Side-chain swaps in a nanobody directed at an Actinomycetota RNA methyltransferase

An aspartate on an acidic helix lies at the centre of the site considered here, on an RNA methyltransferase from Actinomycetota. The binder is a 125-residue nanobody (VHH). All structures and binding outcomes below are computed predictions, not measurements.

Target sequence, possibly a single domain: MAYDMQLASRVREIFADGPPVLERAMFGGLAFLVAGKIAVAASAQGGLLVRVGAARAEEIVRTTAARPMQMGERIVRGWVHVDAEHVSSRHQLAEWIDVGIDSATSG

Starting nanobody: QVQLVESGGGLVQPGGSLRLSCAASGFDFSRTIMNWVRQPPGKGLEWVSDILPFTGYKTYADSVEGRFTIIRDNDKKMVYLQMTSLKTEDTAVYYCARGGNPGAPPGDLSGLDYEGQGTQVTVSS

The predicted pose of the binder on its target:
Amino acid sequence: MAYDMQLASRVREIFADGPPVLERAMFGGLAFLVAGKIAVAASAQGGLLVRVGAARAEEIVRTTAARPMQMGERIVRGWVHVDAEHVSSRHQLAEWIDVGIDSATSG
Amino acid sequence: QVQLVESGGGLVQPGGSLRLSCAASGFDFSRTIMNWVRQPPGKGLEWVSDILPFTGYKTYADSVEGRFTIIRDNDKKMVYLQMTSLKTEDTAVYYCARGGNPGAPPGDLSGLDYEGQGTQVTVSS
């Protein structure tokens, strides 16, 4: 497995009370899809990848511990990377998952 | 226009129970974090609880954990605070609020919107 297995398990626990979710090995990790779009992913590099949308990404990076998602030298617009230490509590993880779901189901 | 209307406060003895209600309108309630905050007499605002819109995850201040329950009803656009085992320290004006910053520590008041007049809870012998 090329992703954080413990984080993936914790994400599953949070989704148990949330909307229907599908899992796919893609996007550099294990992706969690809501309504056909990736909401979050357990990164192969560790930590959580979160869909936030291009409009919110700059503010989120400025105001939180999240950083722009990178694939190589490329910034992936509309996505942030939250290191594992910043999703260590269930509260932190649940909030980031909710952000991803909101973004995946908007519009 | 955004409206948050709190109700259900009153005078209760220590150990008693109350349920507060917040009627919301003018925004996409089903996609919004909802919070309860309170202002004790002569003090600043104190965060009490929140509930996330999609996963439904609930978080509480240490001082109320185990005694208060936040509940949301997206169909009715209502949020509730079920309070039990009330203490004199719970005396405050209670407000519902929307919003919050993702990844912020629990109890962070930044990013919260307060729209209503609040509802007075008085816990006294």
């Amino acid at each position: 497995m090329a992703y954080d297995m413990q984080l993936a398990s914790r994400v599953r626990e949070i989704f148990a009370d949330g909307p229907p979710v599908l899992e796919r090995a893609m996007f550099g990790g294990l992706a969690f899809l809501v309504a056909g779009k990736i909401a979050v992913a357990a990164s192969a590099q560790g930590g959580l990848l979160v869909r936030v949308g291009a409009a919110r990404a700059e503010e989120i990076v400025r105001t939180t511990a999240a950083r722009p998602m990178q694939m190589g030298e490329r910034i992936v617009r509309g996505w942030v990377h939250v290191d594992a230490e910043h999703v260590s509590s269930r509260h932190q993880l649940a909030e980031w998952i909710d952000v991803g779901i909101d973004s995946a189901t908007s519009g | 226009q955004v409206q948050l209307v709190e109700s259900g406060g009153g005078l209760v003895q220590p150990g008693g129970s109350l349920r507060l209600s917040c009627a919301a309108s003018g925004f996409d309630f089903s996609r919004t974090i909802m919070n309860w905050v309170r202002q004790p007499p002569g003090k600043g605002l104190e965060w009490v609880s929140d509930i996330l819109p999609f996963t439904g995850y609930k978080t509480y201040a240490d001082s109320v954990e185990g005694r208060f329950t936040i509940i949301r009803d997206n169909d009715k656009k209502m949020v509730y605070l079920q309070m039990t085992s009330l203490k004199t320290e719970d005396t405050a004006v209670y407000y519902c609020a929307r919003g919050g910053n993702p990844g912020a520590p629990p109890g962070d008041l930044s990013g919260l919107d307060y729209e209503g007049q609040g509802t007075q809870v008085t816990v006294s012998s």

Numbering runs sequentially along each chain and follows no antibody scheme. Residues belong to the nanobody unless marked as the target's. In the starting model, the central aspartate, target D98, accepts hydrogen bonds from F54's backbone and from T55, with L52 alongside. On one side, R31 forms a salt bridge with target D102. On the other, the G103 backbone bonds to target E95, and Y57 lies against target R90, H91 and A94. Each design is made from, and compared with, the best so far, called the baseline.

1. R31N is likely a major setback for predicted binding. Arginine pairs with target D102 and hydrogen-bonds to target T105 and S106, whereas the asparagine variant cannot be placed reliably on the target. A short, neutral amide presumably lacks the reach and charge to hold this end of the helix.

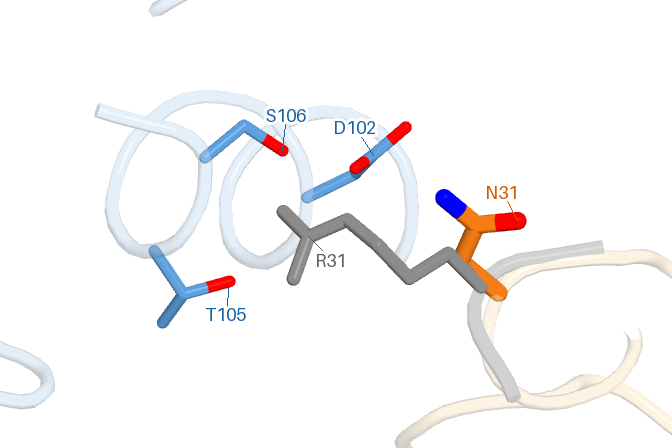
R31N is shown with the old side chain in gray, the new one in orange, and target D102, T105 and S106 in blue. Each close-up shows one of several predicted models, with close polar atoms joined by dashes; the description keeps to bonds found in a majority of the models.

2. Against the baseline, the variant with Y57D and G103I loses on predicted affinity. D57 replaces the ring's contact with target R90 by a salt bridge and hydrogen-bonds to target H91. I103 reaches target I60, T64 and W96 but gives up glycine's backbone bond to target E95, while P102 leaves target W96 and P106 leaves target H91. The new contacts apparently do not repay these losses, though neither swap can be blamed alone.

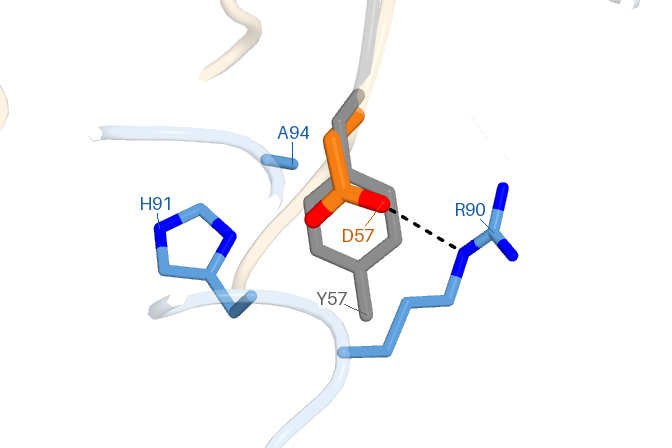
Y57D is shown beside target R90, H91 and A94.

3. Binding to the target under T59R is predicted to be roughly preserved. Arginine keeps threonine's contact with target H91 and adds a salt bridge to target E95, but P106 loses touch with that histidine. The effects may cancel, and exposed salt bridges often contribute little because water competes for both partners. The baseline keeps T59.

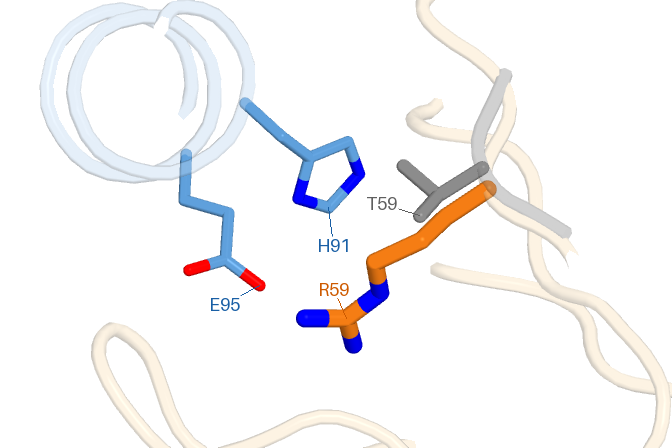
T59R is shown with target H91 and E95.

4. Together, F54H and Y57V are a predicted gain for binding. Histidine retains phenylalanine's contacts with target D98, I101 and D102, and its polar ring adds a hydrogen bond to the last of these. Valine gives up target R90 and H91 to sit against the nonpolar target I14 and A94. R31 loses its bonds to target T105 and the target D102 backbone, and T55 fits less closely against target D98. Either swap could supply the benefit, and both enter the baseline.

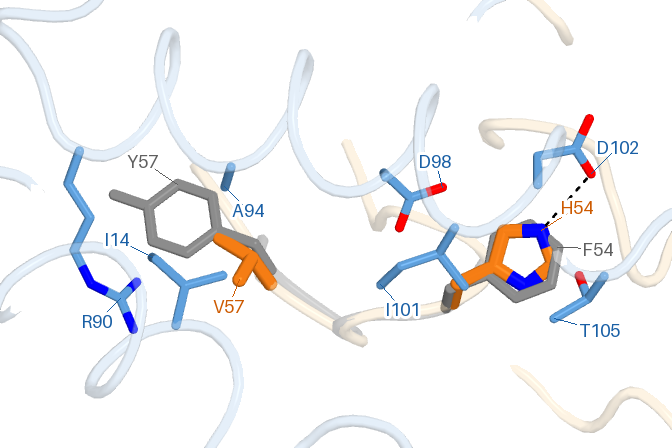
F54H and Y57V are shown with target I14, R90, A94, D98, I101 and D102.

5. The combination of I33K, N101R, G103V and S110G is likely an improvement in modelled binding. Where isoleucine only grazes target E95, K33 forms a salt bridge. V103 trades glycine's backbone bond for close contact with target E95 and W96, while R101 and G110 have no lasting partner. R31 regains its bond to the target D102 backbone, but V57 leaves target I14 and P102 leaves target W96 and V99. The new charge pair is a plausible cause, though it is not tested alone. All four swaps are carried forward.

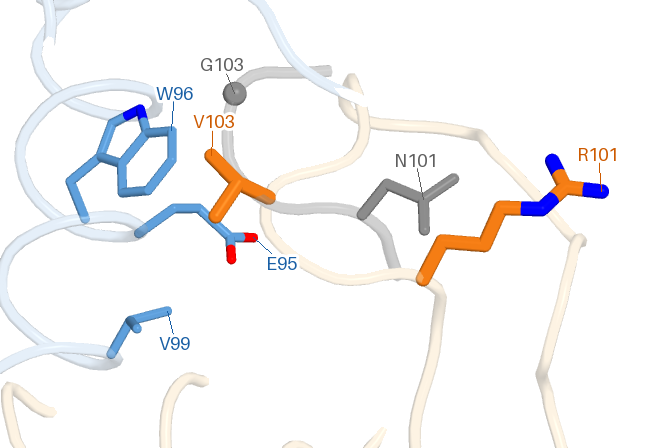
G103V and N101R are shown with target E95, W96 and V99.

6. Against this baseline, the P53D variant loses heavily on computed affinity. Proline rests against target D98. Aspartate offers that residue a backbone hydrogen bond but brings its own negative charge close to target D98 and D102. Repulsion probably dominates, perhaps compounded by the loss of proline's rigidity.

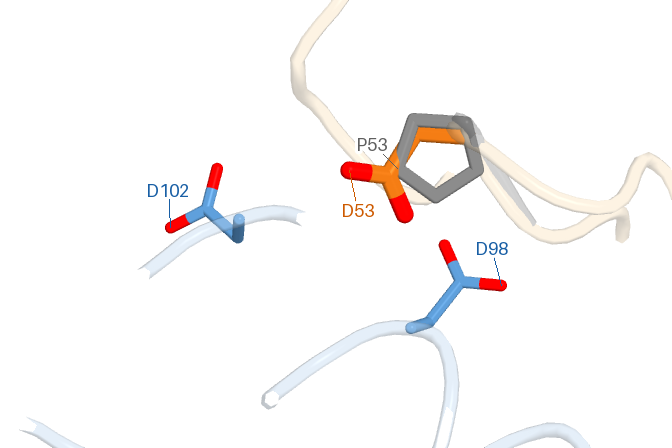
P53D is shown beside target D98 and D102.

7. Binding under T32S, P53K, V103I and P105R is predicted to be impaired. K53 bonds to target D98 through its backbone and touches target D102 without forming a salt bridge. I103 extends valine's footprint to target T64 and V99, while S32 and R105 hold on to nothing. These contacts do not explain the decline, although removing the proline may loosen its loop.

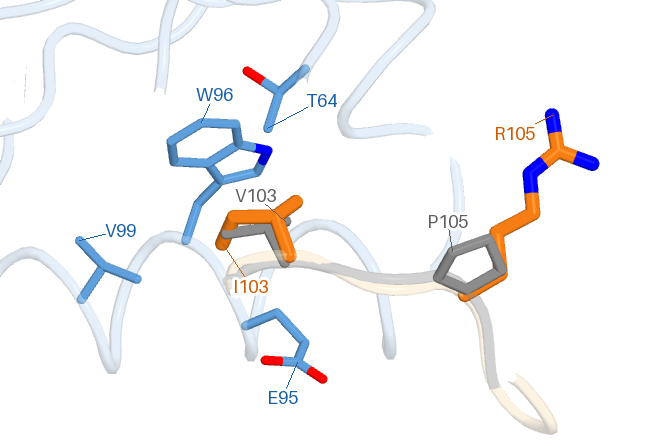
V103I and P105R are shown with target T64, E95, W96 and V99.

8. H54Q, V57I, A104Q and P106H amount to a predicted loss for binding. Q54 reproduces histidine's contacts, I57 adds target I14 and R90, H106 hydrogen-bonds to target H91, and Q104 stays marginal. Elsewhere, R31 loses its bond to the target D102 backbone and its close fit to target S106, and T55 leaves target I14. Local gains may therefore come at the expense of the wider fit.

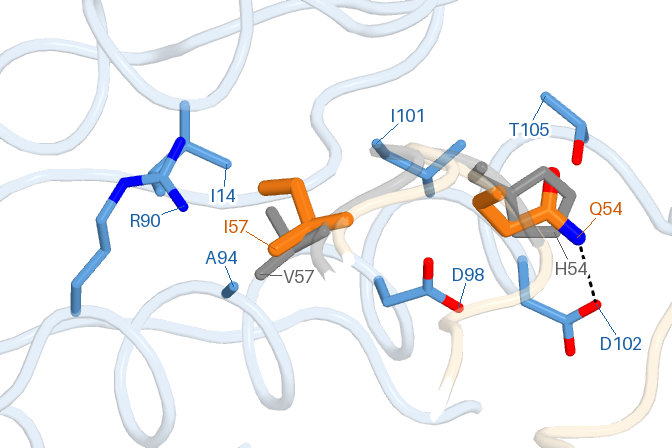
H54Q and V57I are shown with target I14, R90, A94, D98, I101 and D102.

9. L52V, H54T, T55S and P102L are likely a severe setback for predicted binding. In the baseline, L52, H54 and T55 surround target D98, and P102 touches target I60. The variant has no dependable docked arrangement, so its contacts cannot be read. Shrinking three side chains around the central aspartate is a plausible cause.

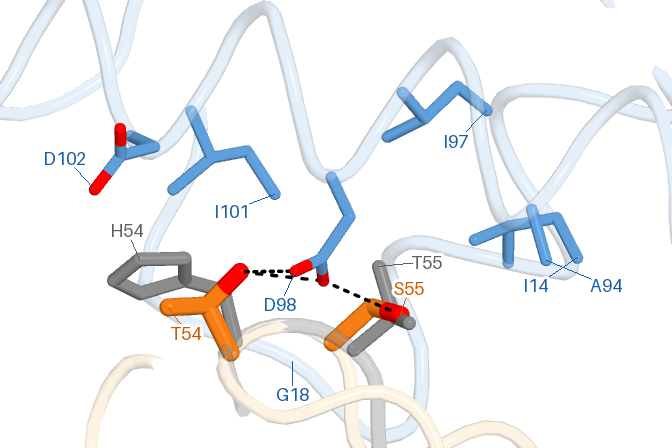
H54T and T55S are shown with target I14, A94, D98, I101 and D102.

10. Against the baseline, the variant carrying P53H, T55R, A104L and P106D loses by a wide margin on predicted affinity. It removes the prolines that touch target D98 and H91, along with the threonine hydroxyl that bonds to target D98, and again the model settles on no reliable complex. Bulky residues at 53 and 55 may crowd the helix, but the four effects cannot be separated.

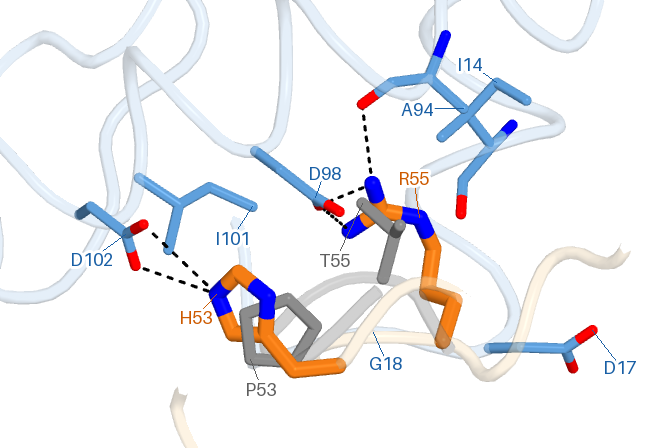
T55R and P53H are shown with target I14, D17, D98, I101 and D102.

11. Binding to the target under G100R is predicted to improve. Neither glycine nor arginine makes a persistent target contact, so the effect appears indirect. The A104 backbone gains a bond to target E95, P102 reaches target E59, and D50 no longer sits near the like charge of target E95, although R31 loses some contact with target D102 and S106. Arginine may reshape the loop or complement the acidic surface from a distance. R100 joins the baseline.

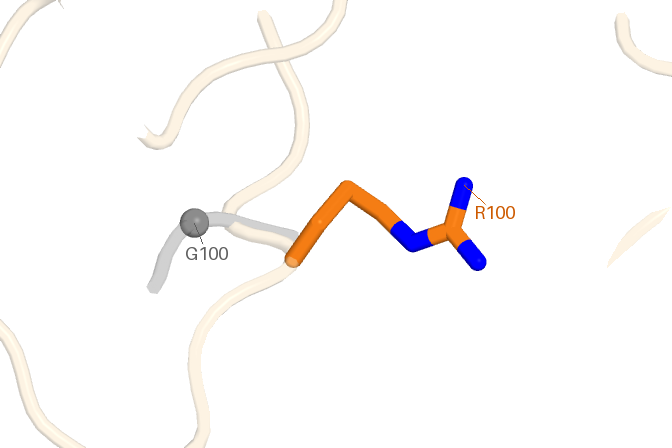
G100R is shown with no target residue close enough to be drawn.

12. P53S with T59V is a computed loss for binding. Serine replaces proline's snug contact with hydrogen bonds to target D98, valine sits more firmly than threonine on target H91, and D50 gains a bond to that histidine. The added contacts do not account for the result, which is consistent with a structural role for P53 but does not isolate it.

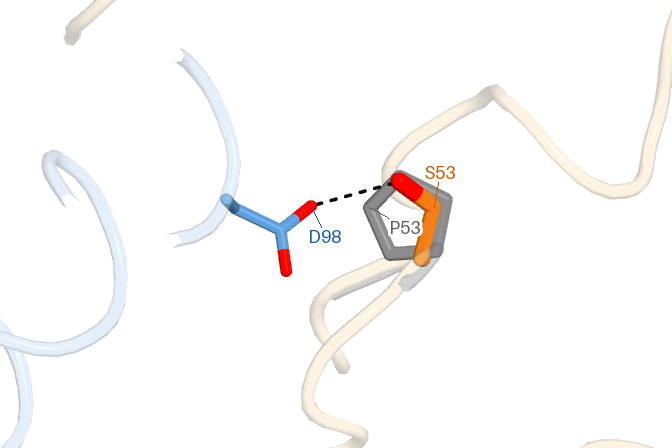
P53S is shown beside target D98.

13. T55Y, G56E, P102K and P105R are likely a large setback for modelled binding. Tyrosine reaches target F15, G18, P19 and I101 but abandons threonine's bonds to target D98 and its contact with target I14. K102 loses proline's contacts with target E59 and I60, and E56 and R105 find no stable partner. The A104 bond to target E95 also disappears, and D50 again approaches that glutamate. Peripheral contacts seem a poor exchange for central hydrogen bonds.

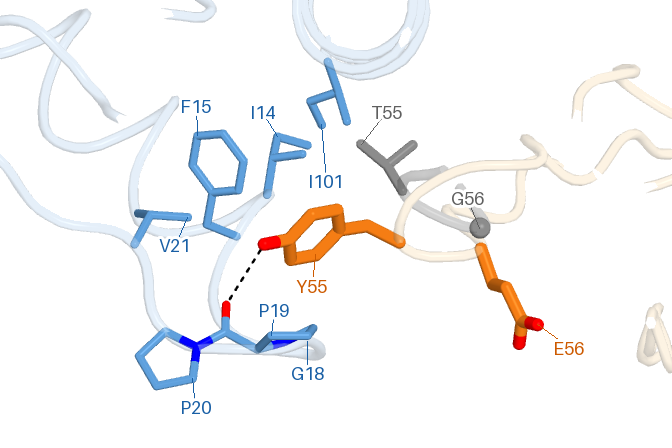
T55Y and G56E are shown with target I14, F15, G18, P19 and I101.

14. Against the baseline, the variant with R31W, G56L, V103P and P105A falls far behind on predicted affinity. Tryptophan lies against target R56, V99 and D102 but forfeits arginine's salt bridge and its bond to target S106. P103 loses valine's contact with target T64, while L56 and A105 contribute little or no contact. Losing R31 is the leading suspect, given design 1.

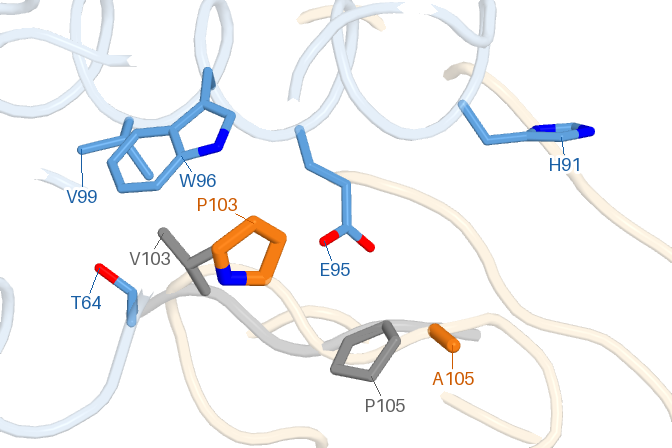
V103P and P105A are shown with target T64, H91, E95, W96 and V99.

15. Binding under H54D is predicted to be greatly impaired. Aspartate keeps the backbone bond to target D98 and the contact with target I101, but loses histidine's bond to target D102, and A104 releases target E95. As in design 6, a carboxylate lands near target D98 and D102, making repulsion the probable cause.

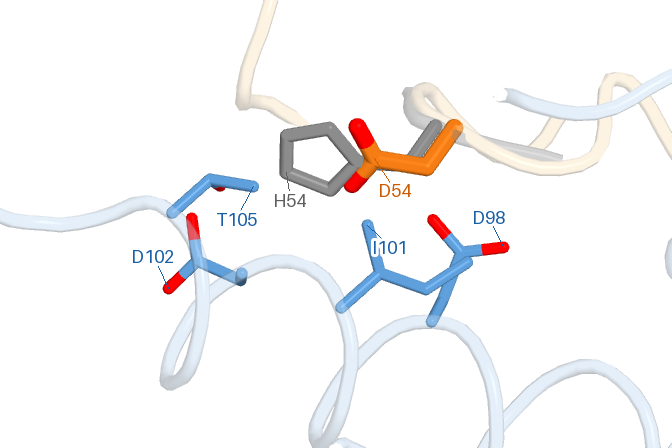
H54D is shown with target D98, I101, D102 and T105.

16. H54F, V57Y, P102I and V103G, three of which restore starting residues, are an expected loss for binding. F54 cannot hydrogen-bond to target D102, G103 gives up target T64 and W96, and A104 loses its bond to target E95. Y57 adds target R90, I102 shifts toward target W96 and V99, and R31 recovers earlier bonds, but these apparently fail to compensate.

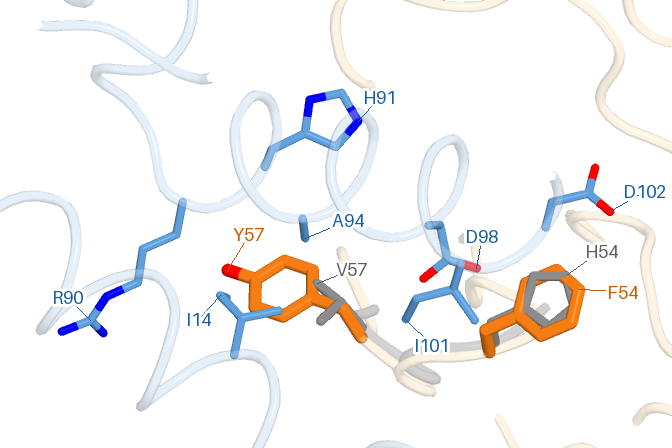
H54F and V57Y are shown with target I14, R90, A94, D98, I101 and D102.

17. D50L, L52N, V103E and A104L are likely a major setback for predicted binding. L50 settles against target H91, and N52 exchanges leucine's close fit to target A94 and E95 for a hydrogen bond to the latter. E103 retains only target W96, and L104 loses the backbone bond to target E95. Reduced nonpolar contact at 52 and 103, and a carboxylate facing an acidic helix, may each contribute.

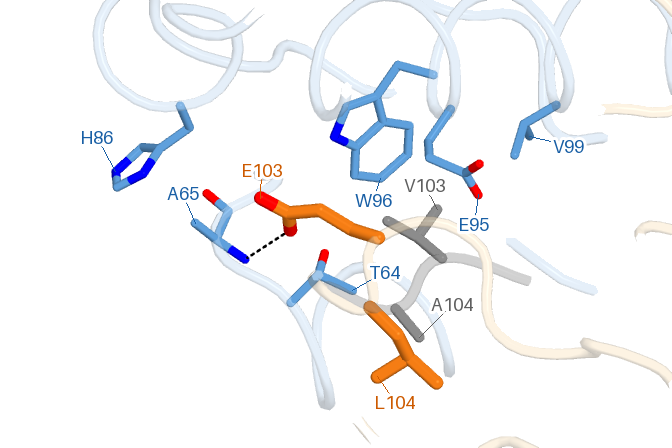
V103E and A104L are shown with target T64, E95, W96 and V99.

The best overall is design 11, which carries I33K, F54H, Y57V, G100R, N101R, G103V and S110G. It is predicted to bind far better than the starting nanobody, and its interface is modelled with confidence.

Final sequence: QVQLVESGGGLVQPGGSLRLSCAASGFDFSRTKMNWVRQPPGKGLEWVSDILPHTGVKTYADSVEGRFTIIRDNDKKMVYLQMTSLKTEDTAVYYCARGRRPVAPPGDLGGLDYEGQGTQVTVSS

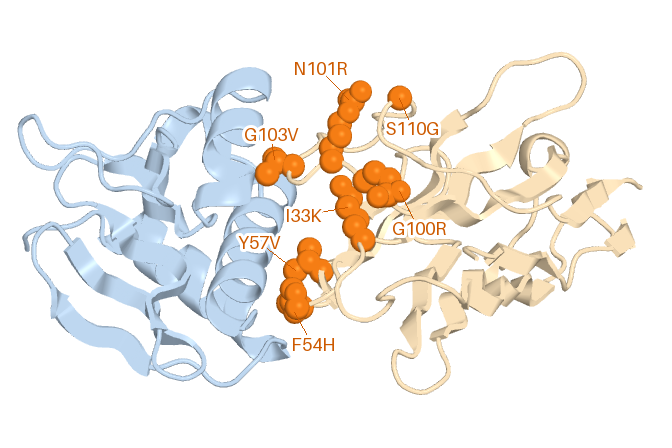
The whole final complex is shown with the target in pale blue, the nanobody in pale orange, and side chains that differ from the start as orange spheres.

The predictions favor a binder that meets target E95, D98 and D102 with positive charges and hydrogen-bond donors. R31 pairs with target D102, while K33 and the A104 backbone engage target E95. Between them, target D98 is best served by a nonpolar leucine at 52, proline at 53, a hydrogen-bonding ring at 54 and threonine at 55. Compact nonpolar residues fill the flanks: V57 on target I14 and A94, P102 on target E59 and I60, V103 on target T64 and W96, and P106 on target H91. Arginine at 100 helps without lasting contact. Single swaps support the preferences at 31, 53, 54 and 100, and the rest are inferred from combinations.

The predictions disfavor acidic residues at 53 or 54 and the removal of R31. Every design that replaces L52, P53 or T55 also fares worse, as does every one that enlarges A104. Extra contacts alone are a poor guide to predicted affinity, particularly when they disturb those already made along the acidic helix.